# Side-chain swaps in a minibinder against a phage tail terminator-like protein

The starting design was a 93-residue helical minibinder that lay across a largely β-stranded surface of its target, a phage tail terminator-like protein from Methylobacterium. All structures and outcomes described here were computed rather than measured, and real binding may differ.

Target sequence: MAHKTVIDAVEGRLAERWSSPDAVAARQAAGLPALPFFGANTPENAEVPQDGSAYLEIQYPYSETVQATLGRVYRESGGFAIFVNFERGGGAEKASILADQLATLFRDRRFGGIQTFSPSSPVIDDRNEEGLYYSLSIAVPYEYVFRDDNSGGFYD

Starting design: GRRMSSRQLRRFGLILRQFLDMFENARDRFKDDDDDDDDDDDVRLSRRSFETLLDMMGGMFKHFRDIVKRNGNKKDVKELEDALEELVRRMRQ

A model of the two together, with the target as the first chain:
Amino acid sequence: MAHKTVIDAVEGRLAERWSSPDAVAARQAAGLPALPFFGANTPENAEVPQDGSAYLEIQYPYSETVQATLGRVYRESGGFAIFVNFERGGGAEKASILADQLATLFRDRRFGGIQTFSPSSPVIDDRNEEGLYYSLSIAVPYEYVFRDDNSGGFYD
Amino acid sequence: GRRMSSRQLRRFGLILRQFLDMFENARDRFKDDDDDDDDDDDVRLSRRSFETLLDMMGGMFKHFRDIVKRNGNKKDVKELEDALEELVRRMRQ
């Protein structure tokens, strides 16, 4: 499970850069879907679409934290995955365009206290099931370096 | 610790293979410990990416192996097992 700072940074960047009204309008003017995202910070009572409209899912499959220096500096090394969910028969070309935009959003970026690196090439998650959706997956590695030196804290 | 759905197991197998591919590509660029290019910002960023992937590999293997043990004989467990065996094979090279 990723540190909360990492989750906040990733999903904050999506909220600011992907889900802004201007970004949504630009995608829709280009014939692309609005593509709302659902992640760890999404309220539990929010439901993902079941009507064929496209959406994103963000997952944090693994991270590991080690001490980077003797001076209480730590490094979390991990990855998150972005799933672009499209209705079957809804145009894999649009999914690829959206995946390229998402890769650009996270390729080698410094934001929210984290560093992301080059994402994977997109891969189709063909579930071969009766559901409405297929998915295209991008994996993004990241590093979160932080200092654990809260002088005056309750847990020193 | 929890049993996972078939969908999530399949997704973890996919994700493991994506990170393994990224690790191998990074390893091929940075096979030795020679530091003669460290002043280039692009090389330093790529080396940090490699170090991040390297730090993940051992722990990720253990984590996903524990998921396989908890989830039994589902078809998607086999896909994750195959990805883990491939990881071991690639890491030994």

On binder helix 1, R10 and R11 formed salt bridges with target D125 and E57, and Q18 hydrogen-bonded to target S120 and S137. Binder I15, F19 and M22 covered a nonpolar stretch that included target A81, F83, A139 and P141. Helix 2 ran from target F117 past S77 and G78 to Y62. Each trial was made on the current lead, the best design up to that point, and compared with it.

## Trial 1: D55R

With D55R, predicted affinity for the target increased. On helix 2, the aspartate had formed a salt bridge with target R75. The arginine lay against R75 despite their like charges and paired with target E143, while binder G59 lost a backbone hydrogen bond to target Y62. The longer reach and added surface contact may have outweighed the repulsion. D55R was carried forward.

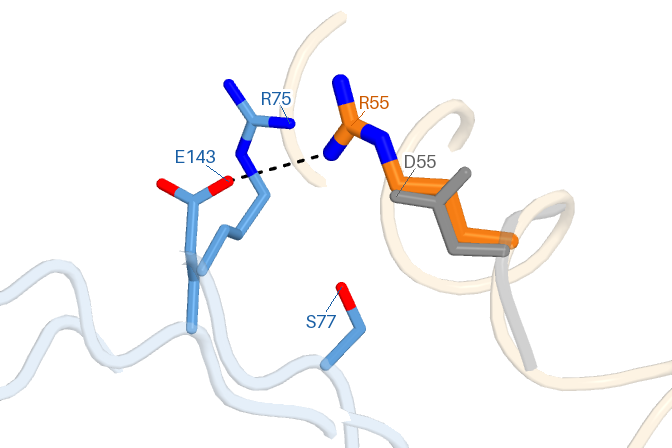
Binder D55R near target R75, S77 and E143, with the old side chain gray, the new one orange and target residues blue. Dashes in these pictures mark polar contacts in a single prediction; the text follows the consensus of the predictions, so the two can differ.

## Trial 2: Q18R and L45F

The modelled outcome of Q18R with L45F was a loss of binding. Binder Q18 had hydrogen-bonded to target S120 and S137, whereas arginine merely rested against target S120 and V123. On helix 2, F45 kept leucine's contacts with target D108 and F117 and added Q115. The lost hydrogen bonds seemed the likelier cause, although the swaps were not separated. Neither was kept.

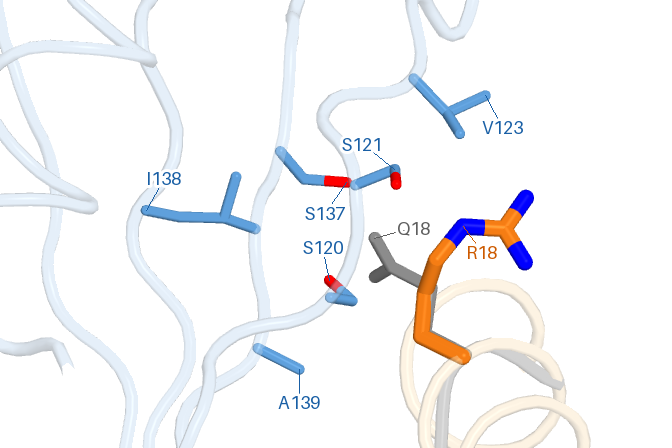
Binder Q18R among target S120, V123, S137 and A139.

## Trial 3: L45H

Evaluation of L45H predicted essentially unchanged binding. Like leucine, histidine touched target D108 and F117, and it added a hydrogen bond to D108. That bond may only have offset the cost of taking two polar groups out of water. Leucine stayed.

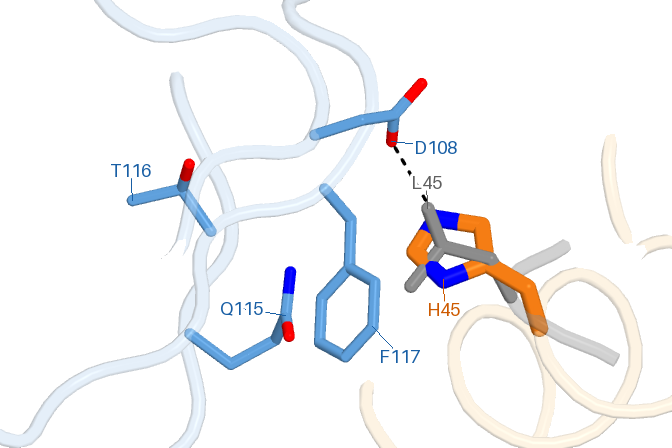
Binder L45H beside target D108, Q115 and F117.

## Trial 4: L20V

Compared with the current lead, the binder carrying L20V showed no real change in predicted affinity. Neither side chain at this helix 1 position made lasting contact with the target, consistent with the flat result. The swap was dropped.

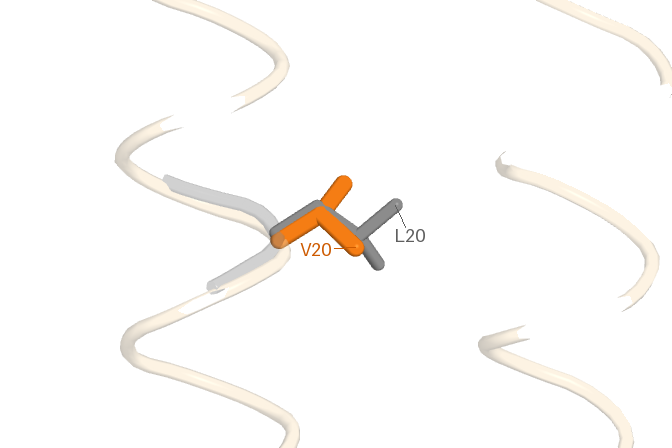
Binder L20V, with no target residue near enough to be drawn.

## Trial 5: L14M

For L14M against the current lead, computed binding was about equivalent. On helix 1, leucine and methionine both lay against target D125, so the more flexible chain found no new partner. It was not retained.

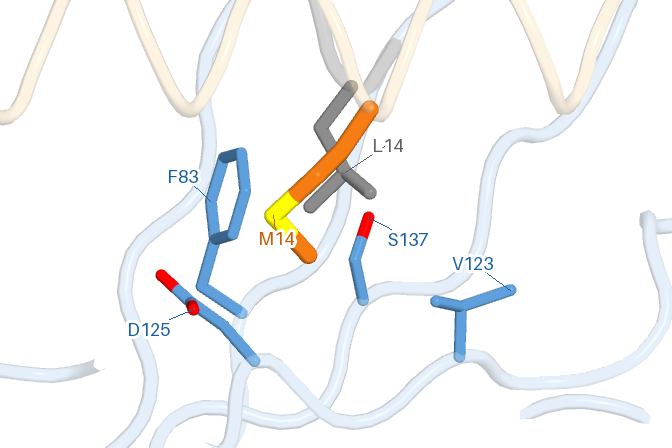
Binder L14M near target F83, V123, D125 and S137.

## Trial 6: L14K and L45K

With L14K and L45K, expected affinity fell. Binder K14 stayed against target D125 and added a salt bridge to it, but K45 gave up leucine's contacts with target D108 and F117. Losing that cover over an aromatic ring may explain the decline, though a cost from K14 could not be excluded. Both were discarded.

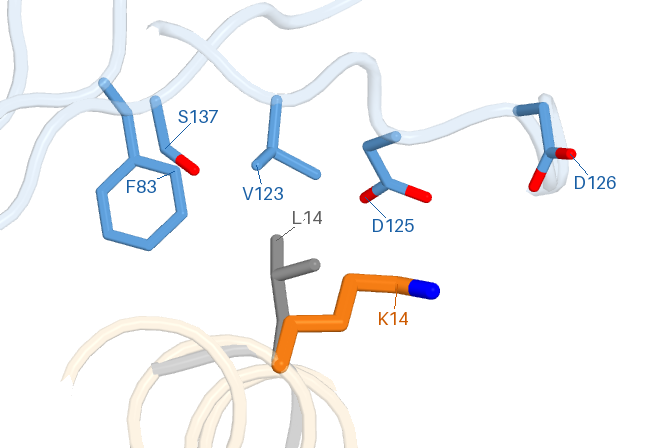
Binder L14K near target V123, D125 and D126.

## Trial 7: T52I, M56A and D76N

The predicted result of T52I, M56A and D76N was a large loss of binding. The complex could no longer be modelled with confidence, leaving the new contacts unknown. On helix 2, T52 had touched target S77 and F117, and M56 had covered target Y62, S77 and G78. Binder D76, on helix 3, had no regular partner on the target. Alanine may have left a gap, or isoleucine crowded its site, but no single swap could be blamed. None was kept.

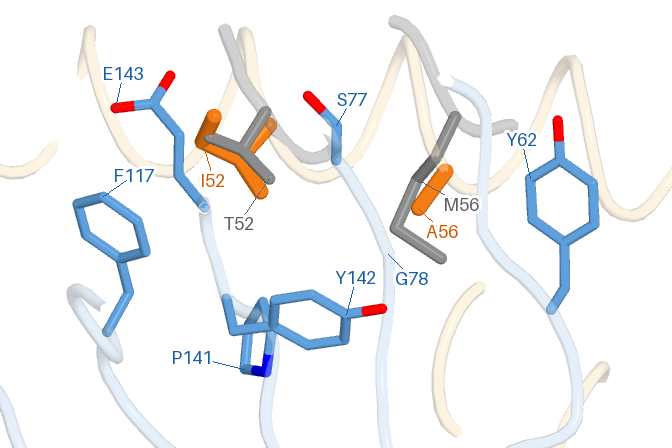
Binder T52I and M56A near target Y62, S77, G78 and F117.

## Trial 8: L14I and K75P

Modelling L14I with K75P pointed to better predicted binding. Binder I14 kept leucine's contact with target D125 and also reached V123, a suitable partner for a branched nonpolar chain. Position 75, on helix 3, stayed clear of the target as either lysine or proline. However, neighbouring binder D76 gained a salt bridge with target R127, which binder R10 also approached despite their like charges. Closer packing or a proline-induced shift of helix 3 could have helped. Both swaps entered the current lead.

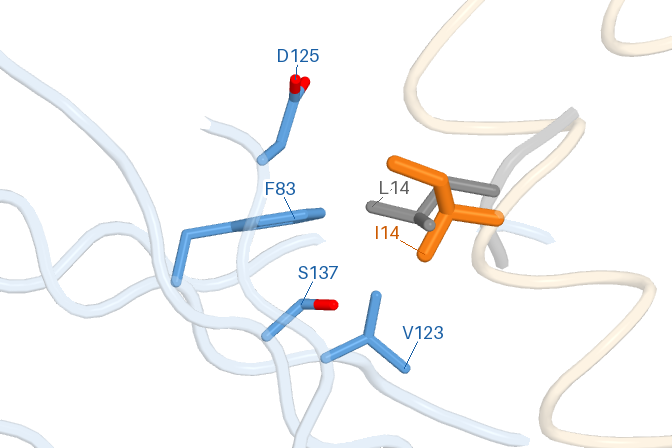
Binder L14I near target F83, V123, D125 and S137.

## Trial 9: L45H and R48Q

Relative to the current lead, the binder with L45H and R48Q had about the same computed affinity. Binder H45 only grazed target D108 and F117, which leucine had contacted along with Q115. On helix 2, Q48 stayed against target F117 but shed both arginine's salt bridge with target E143 and its unfavorable proximity to target R110. Binder T52 gained a hydrogen bond to E143. These changes may have cancelled, and neither swap was adopted.

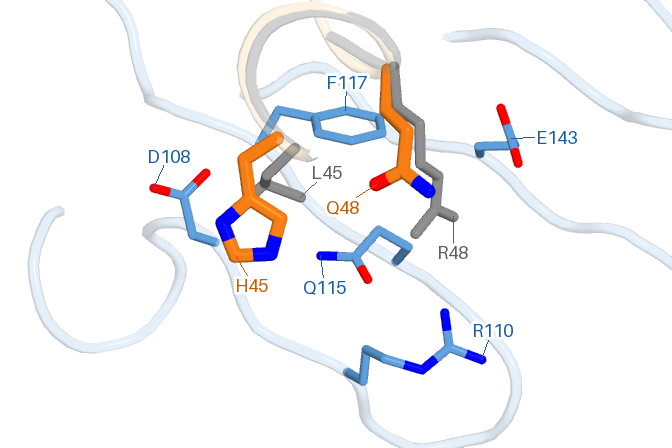
Binder R48Q and L45H near target D108, R110, F117 and E143.

## Trial 10: M56L

Set against the current lead, M56L was predicted to bind less well. Methionine had spanned target Y62, S77 and G78, whereas leucine settled against G78, G79 and P141. Binder Q8 lost its hydrogen bond to target Q59, and binder M22 and T52 lost contact with target A139 and S77, respectively. New contacts, including a salt bridge from binder R55 to target E64, did not compensate. A branched chain may have seated the helix differently on this flat, glycine-rich strand. Methionine was retained.

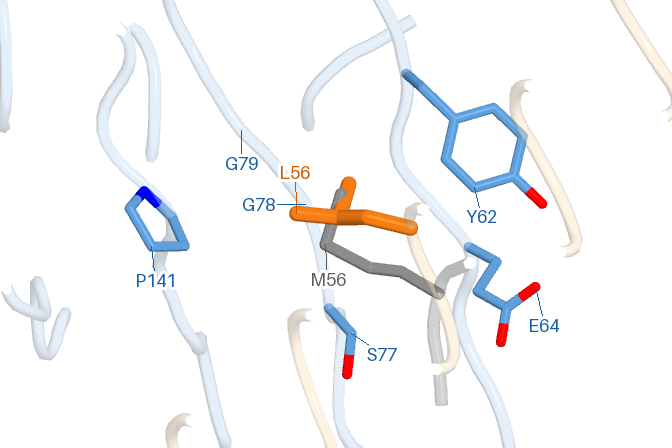
Binder M56L over target Y62, S77, G78, G79 and P141.

## Trial 11: M22L

With M22L, expected affinity stayed roughly level. On helix 1, leucine preserved methionine's contacts with target P119, S120 and P141, though not A139. Binder I15 slipped from target P61, and the bridge between binder D76 and target R127 disappeared. Either nonpolar chain apparently sufficed beside the prolines. The current lead stood.

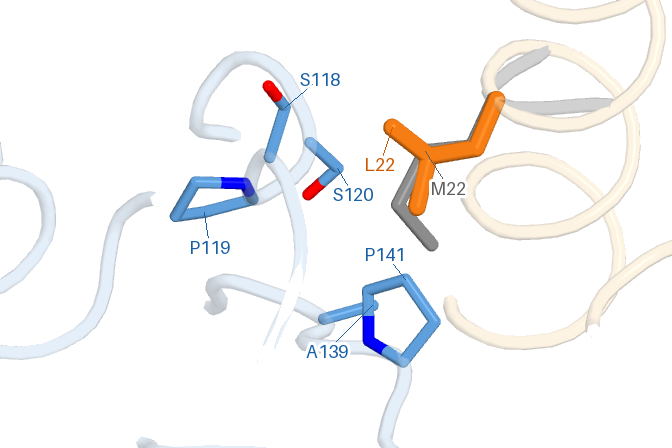
Binder M22L beside target P119, S120, A139 and P141.

## Trial 12: S49D and F64K

The computed outcome of S49D with F64K was far weaker binding, and no reliable placement of the binder emerged. On helix 2, S49 had rested against target F117, while F64 had only brushed target P61. A short carboxylate may have fitted poorly beside the ring, or lysine may have disrupted the binder's own hydrophobic packing. Both swaps were rejected.

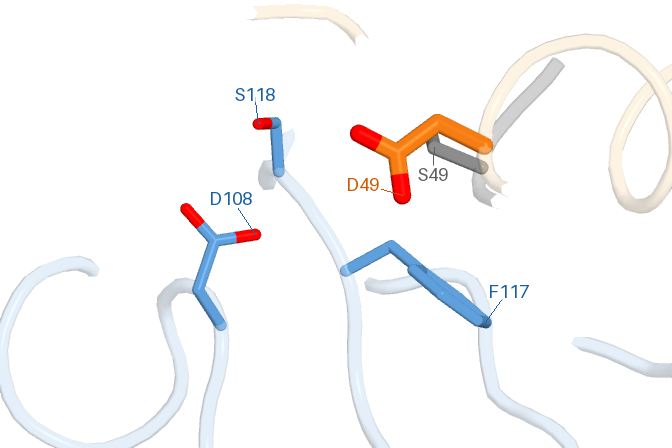
Binder S49D near target D108, F117 and S118.

## Trial 13: M22L, S49E and F50Y

Assessed together, M22L, S49E and F50Y were predicted to improve binding. Binder E49 kept serine's contact with target F117 and added hydrogen bonds to the side chain and backbone of target S118. Binder L22 again touched target P119, S120 and P141 without A139, and position 50, on helix 2, remained off the interface. Binder I15, L45 and M56 lost contact with target P61, D108 and Y62, respectively.

Since M22L alone had been neutral, glutamate's reach to the S118 loop was the most plausible source of the gain, although it was not isolated from F50Y. All three were carried forward.

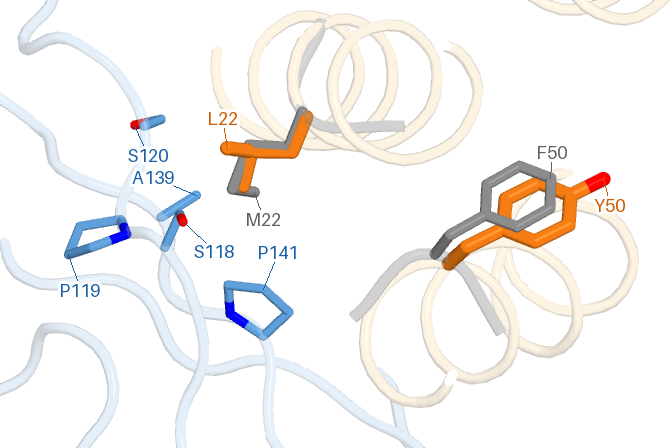
Binder M22L and F50Y, with target S118, P119, S120, A139 and P141.

## Trial 14: I15V

Compared with the current lead, the I15V binder showed little change in predicted affinity. Valine touched target A81 and F83 as isoleucine had, so the extra carbon appeared dispensable. Binder L45 and R48 picked up contacts with target D108 and Q115, respectively, without evident benefit. Isoleucine stayed.

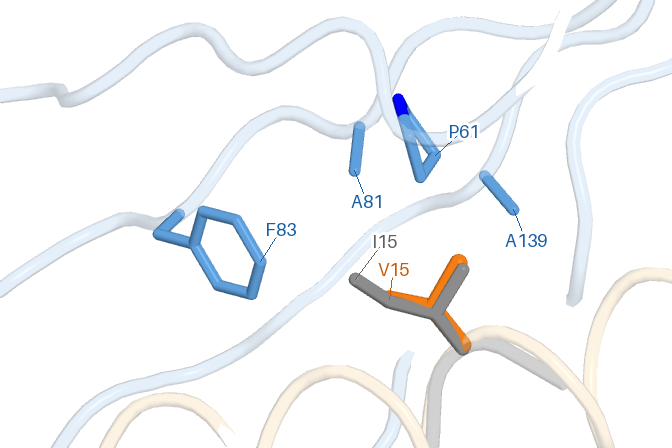
Binder I15V near target P61, A81, F83 and A139.

## Trial 15: R11E and G59M

For R11E with G59M, modelled binding was much worse than the current lead's, and the bound arrangement was too uncertain to interpret. Binder R11 had paired with target E57, lain against F83 and hydrogen-bonded to N85. Glutamate would presumably repel E57. On helix 2, G59 had lightly touched target Y62 and E64, where methionine might not fit. Either swap could have been responsible, and both were dropped.

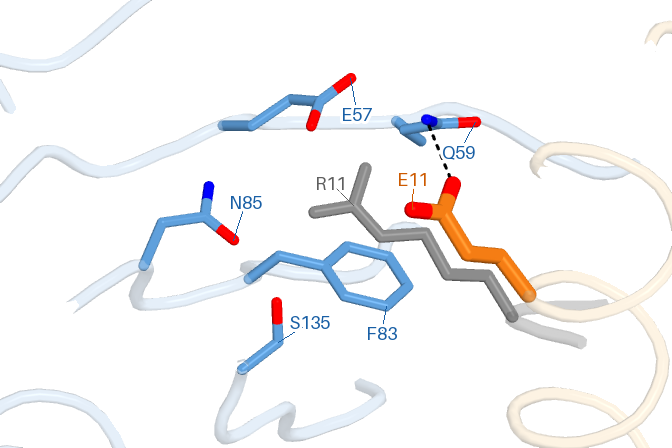
Binder R11E near target E57, F83, N85 and S135.

## Trial 16: I15V, V43A and F61Y

With I15V, V43A and F61Y, predicted affinity held about steady. Binder V15 again preserved the contacts with target A81 and F83, and binder R48 gained one with target Q115. Positions 43 and 61, on helix 2, did not engage the target before or after. None of the swaps was kept.

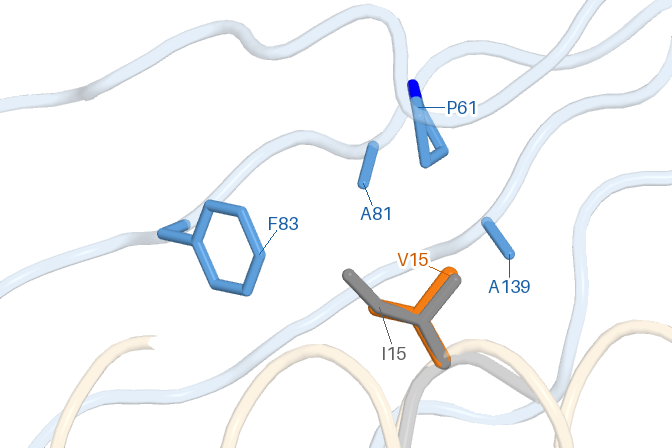
Binder I15V beside target P61, A81 and F83.

## Trial 17: R10L, M56I and E79R

The expected effect of R10L, M56I and E79R was a loss of binding. Binder L10 still touched target R127 but forfeited arginine's salt bridge with target D125. On helix 3, R79 lost glutamate's bridge with R127. Binder I56 traded target S77 for P141 while keeping G78. As with M56L, binder Q8 and T52 parted from target Q59 and S77, and binder R7 also lost its hydrogen bond to target N85. Lost charge pairs and branching at position 56 may both have contributed. All three were discarded.

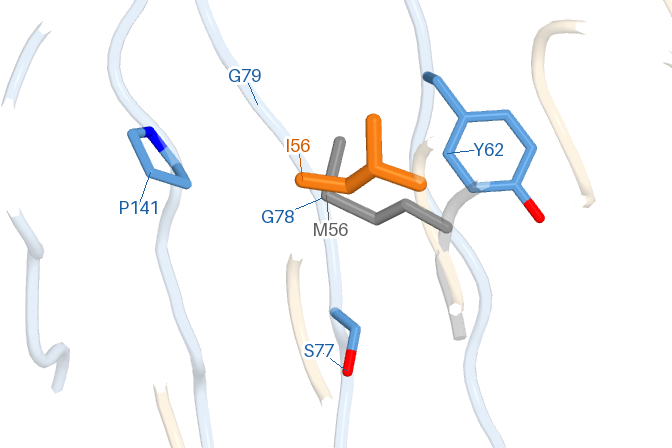
Binder M56I over target Y62, S77, G78, G79 and P141.

## The final design

The best design came from trial 13 and carried L14I, M22L, S49E, F50Y, D55R and K75P. It was predicted to bind far better than the start, with a confidently modelled interface.

Final design: GRRMSSRQLRRFGIILRQFLDLFENARDRFKDDDDDDDDDDDVRLSRREYETLLRMMGGMFKHFRDIVKRNGNKPDVKELEDALEELVRRMRQ

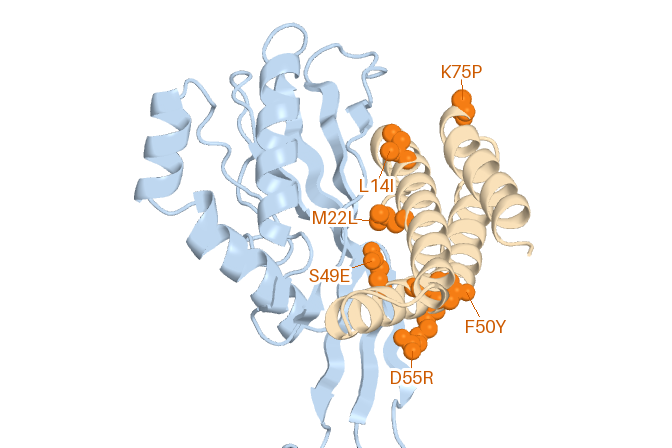
The final complex, with the target pale blue, the binder pale orange and side chains that differ from the start as orange spheres.

## What the target wants from a binder

On binder helix 1, the predictions favored arginines at 10 and 11, facing target D125 and E57, and glutamine at 18, bonded to target S120 and S137. Nonpolar chains suited the surface between and beyond them: isoleucine at 14, isoleucine or valine at 15, and leucine or methionine at 22. Binder F19, never varied, covered target A139 to P141.

On helix 2, they favored unbranched methionine at 56 over target S77 and G78, and arginine over aspartate at 55, although its bridge to target E143 was absent from the final model. Binder positions 45, 48, 49 and 52 surrounded target F117, with glutamate at 49 also reaching S118. On helix 3, E79 paired with target R127.

The clearest swap to avoid was leucine at 56. Other warnings came only from combined swaps, and included arginine at 18, lysine at 45, aspartate at 49, lysine at 64, bulk at 59, alanine or isoleucine at 56, and removing or reversing the charges at 10, 11 and 79.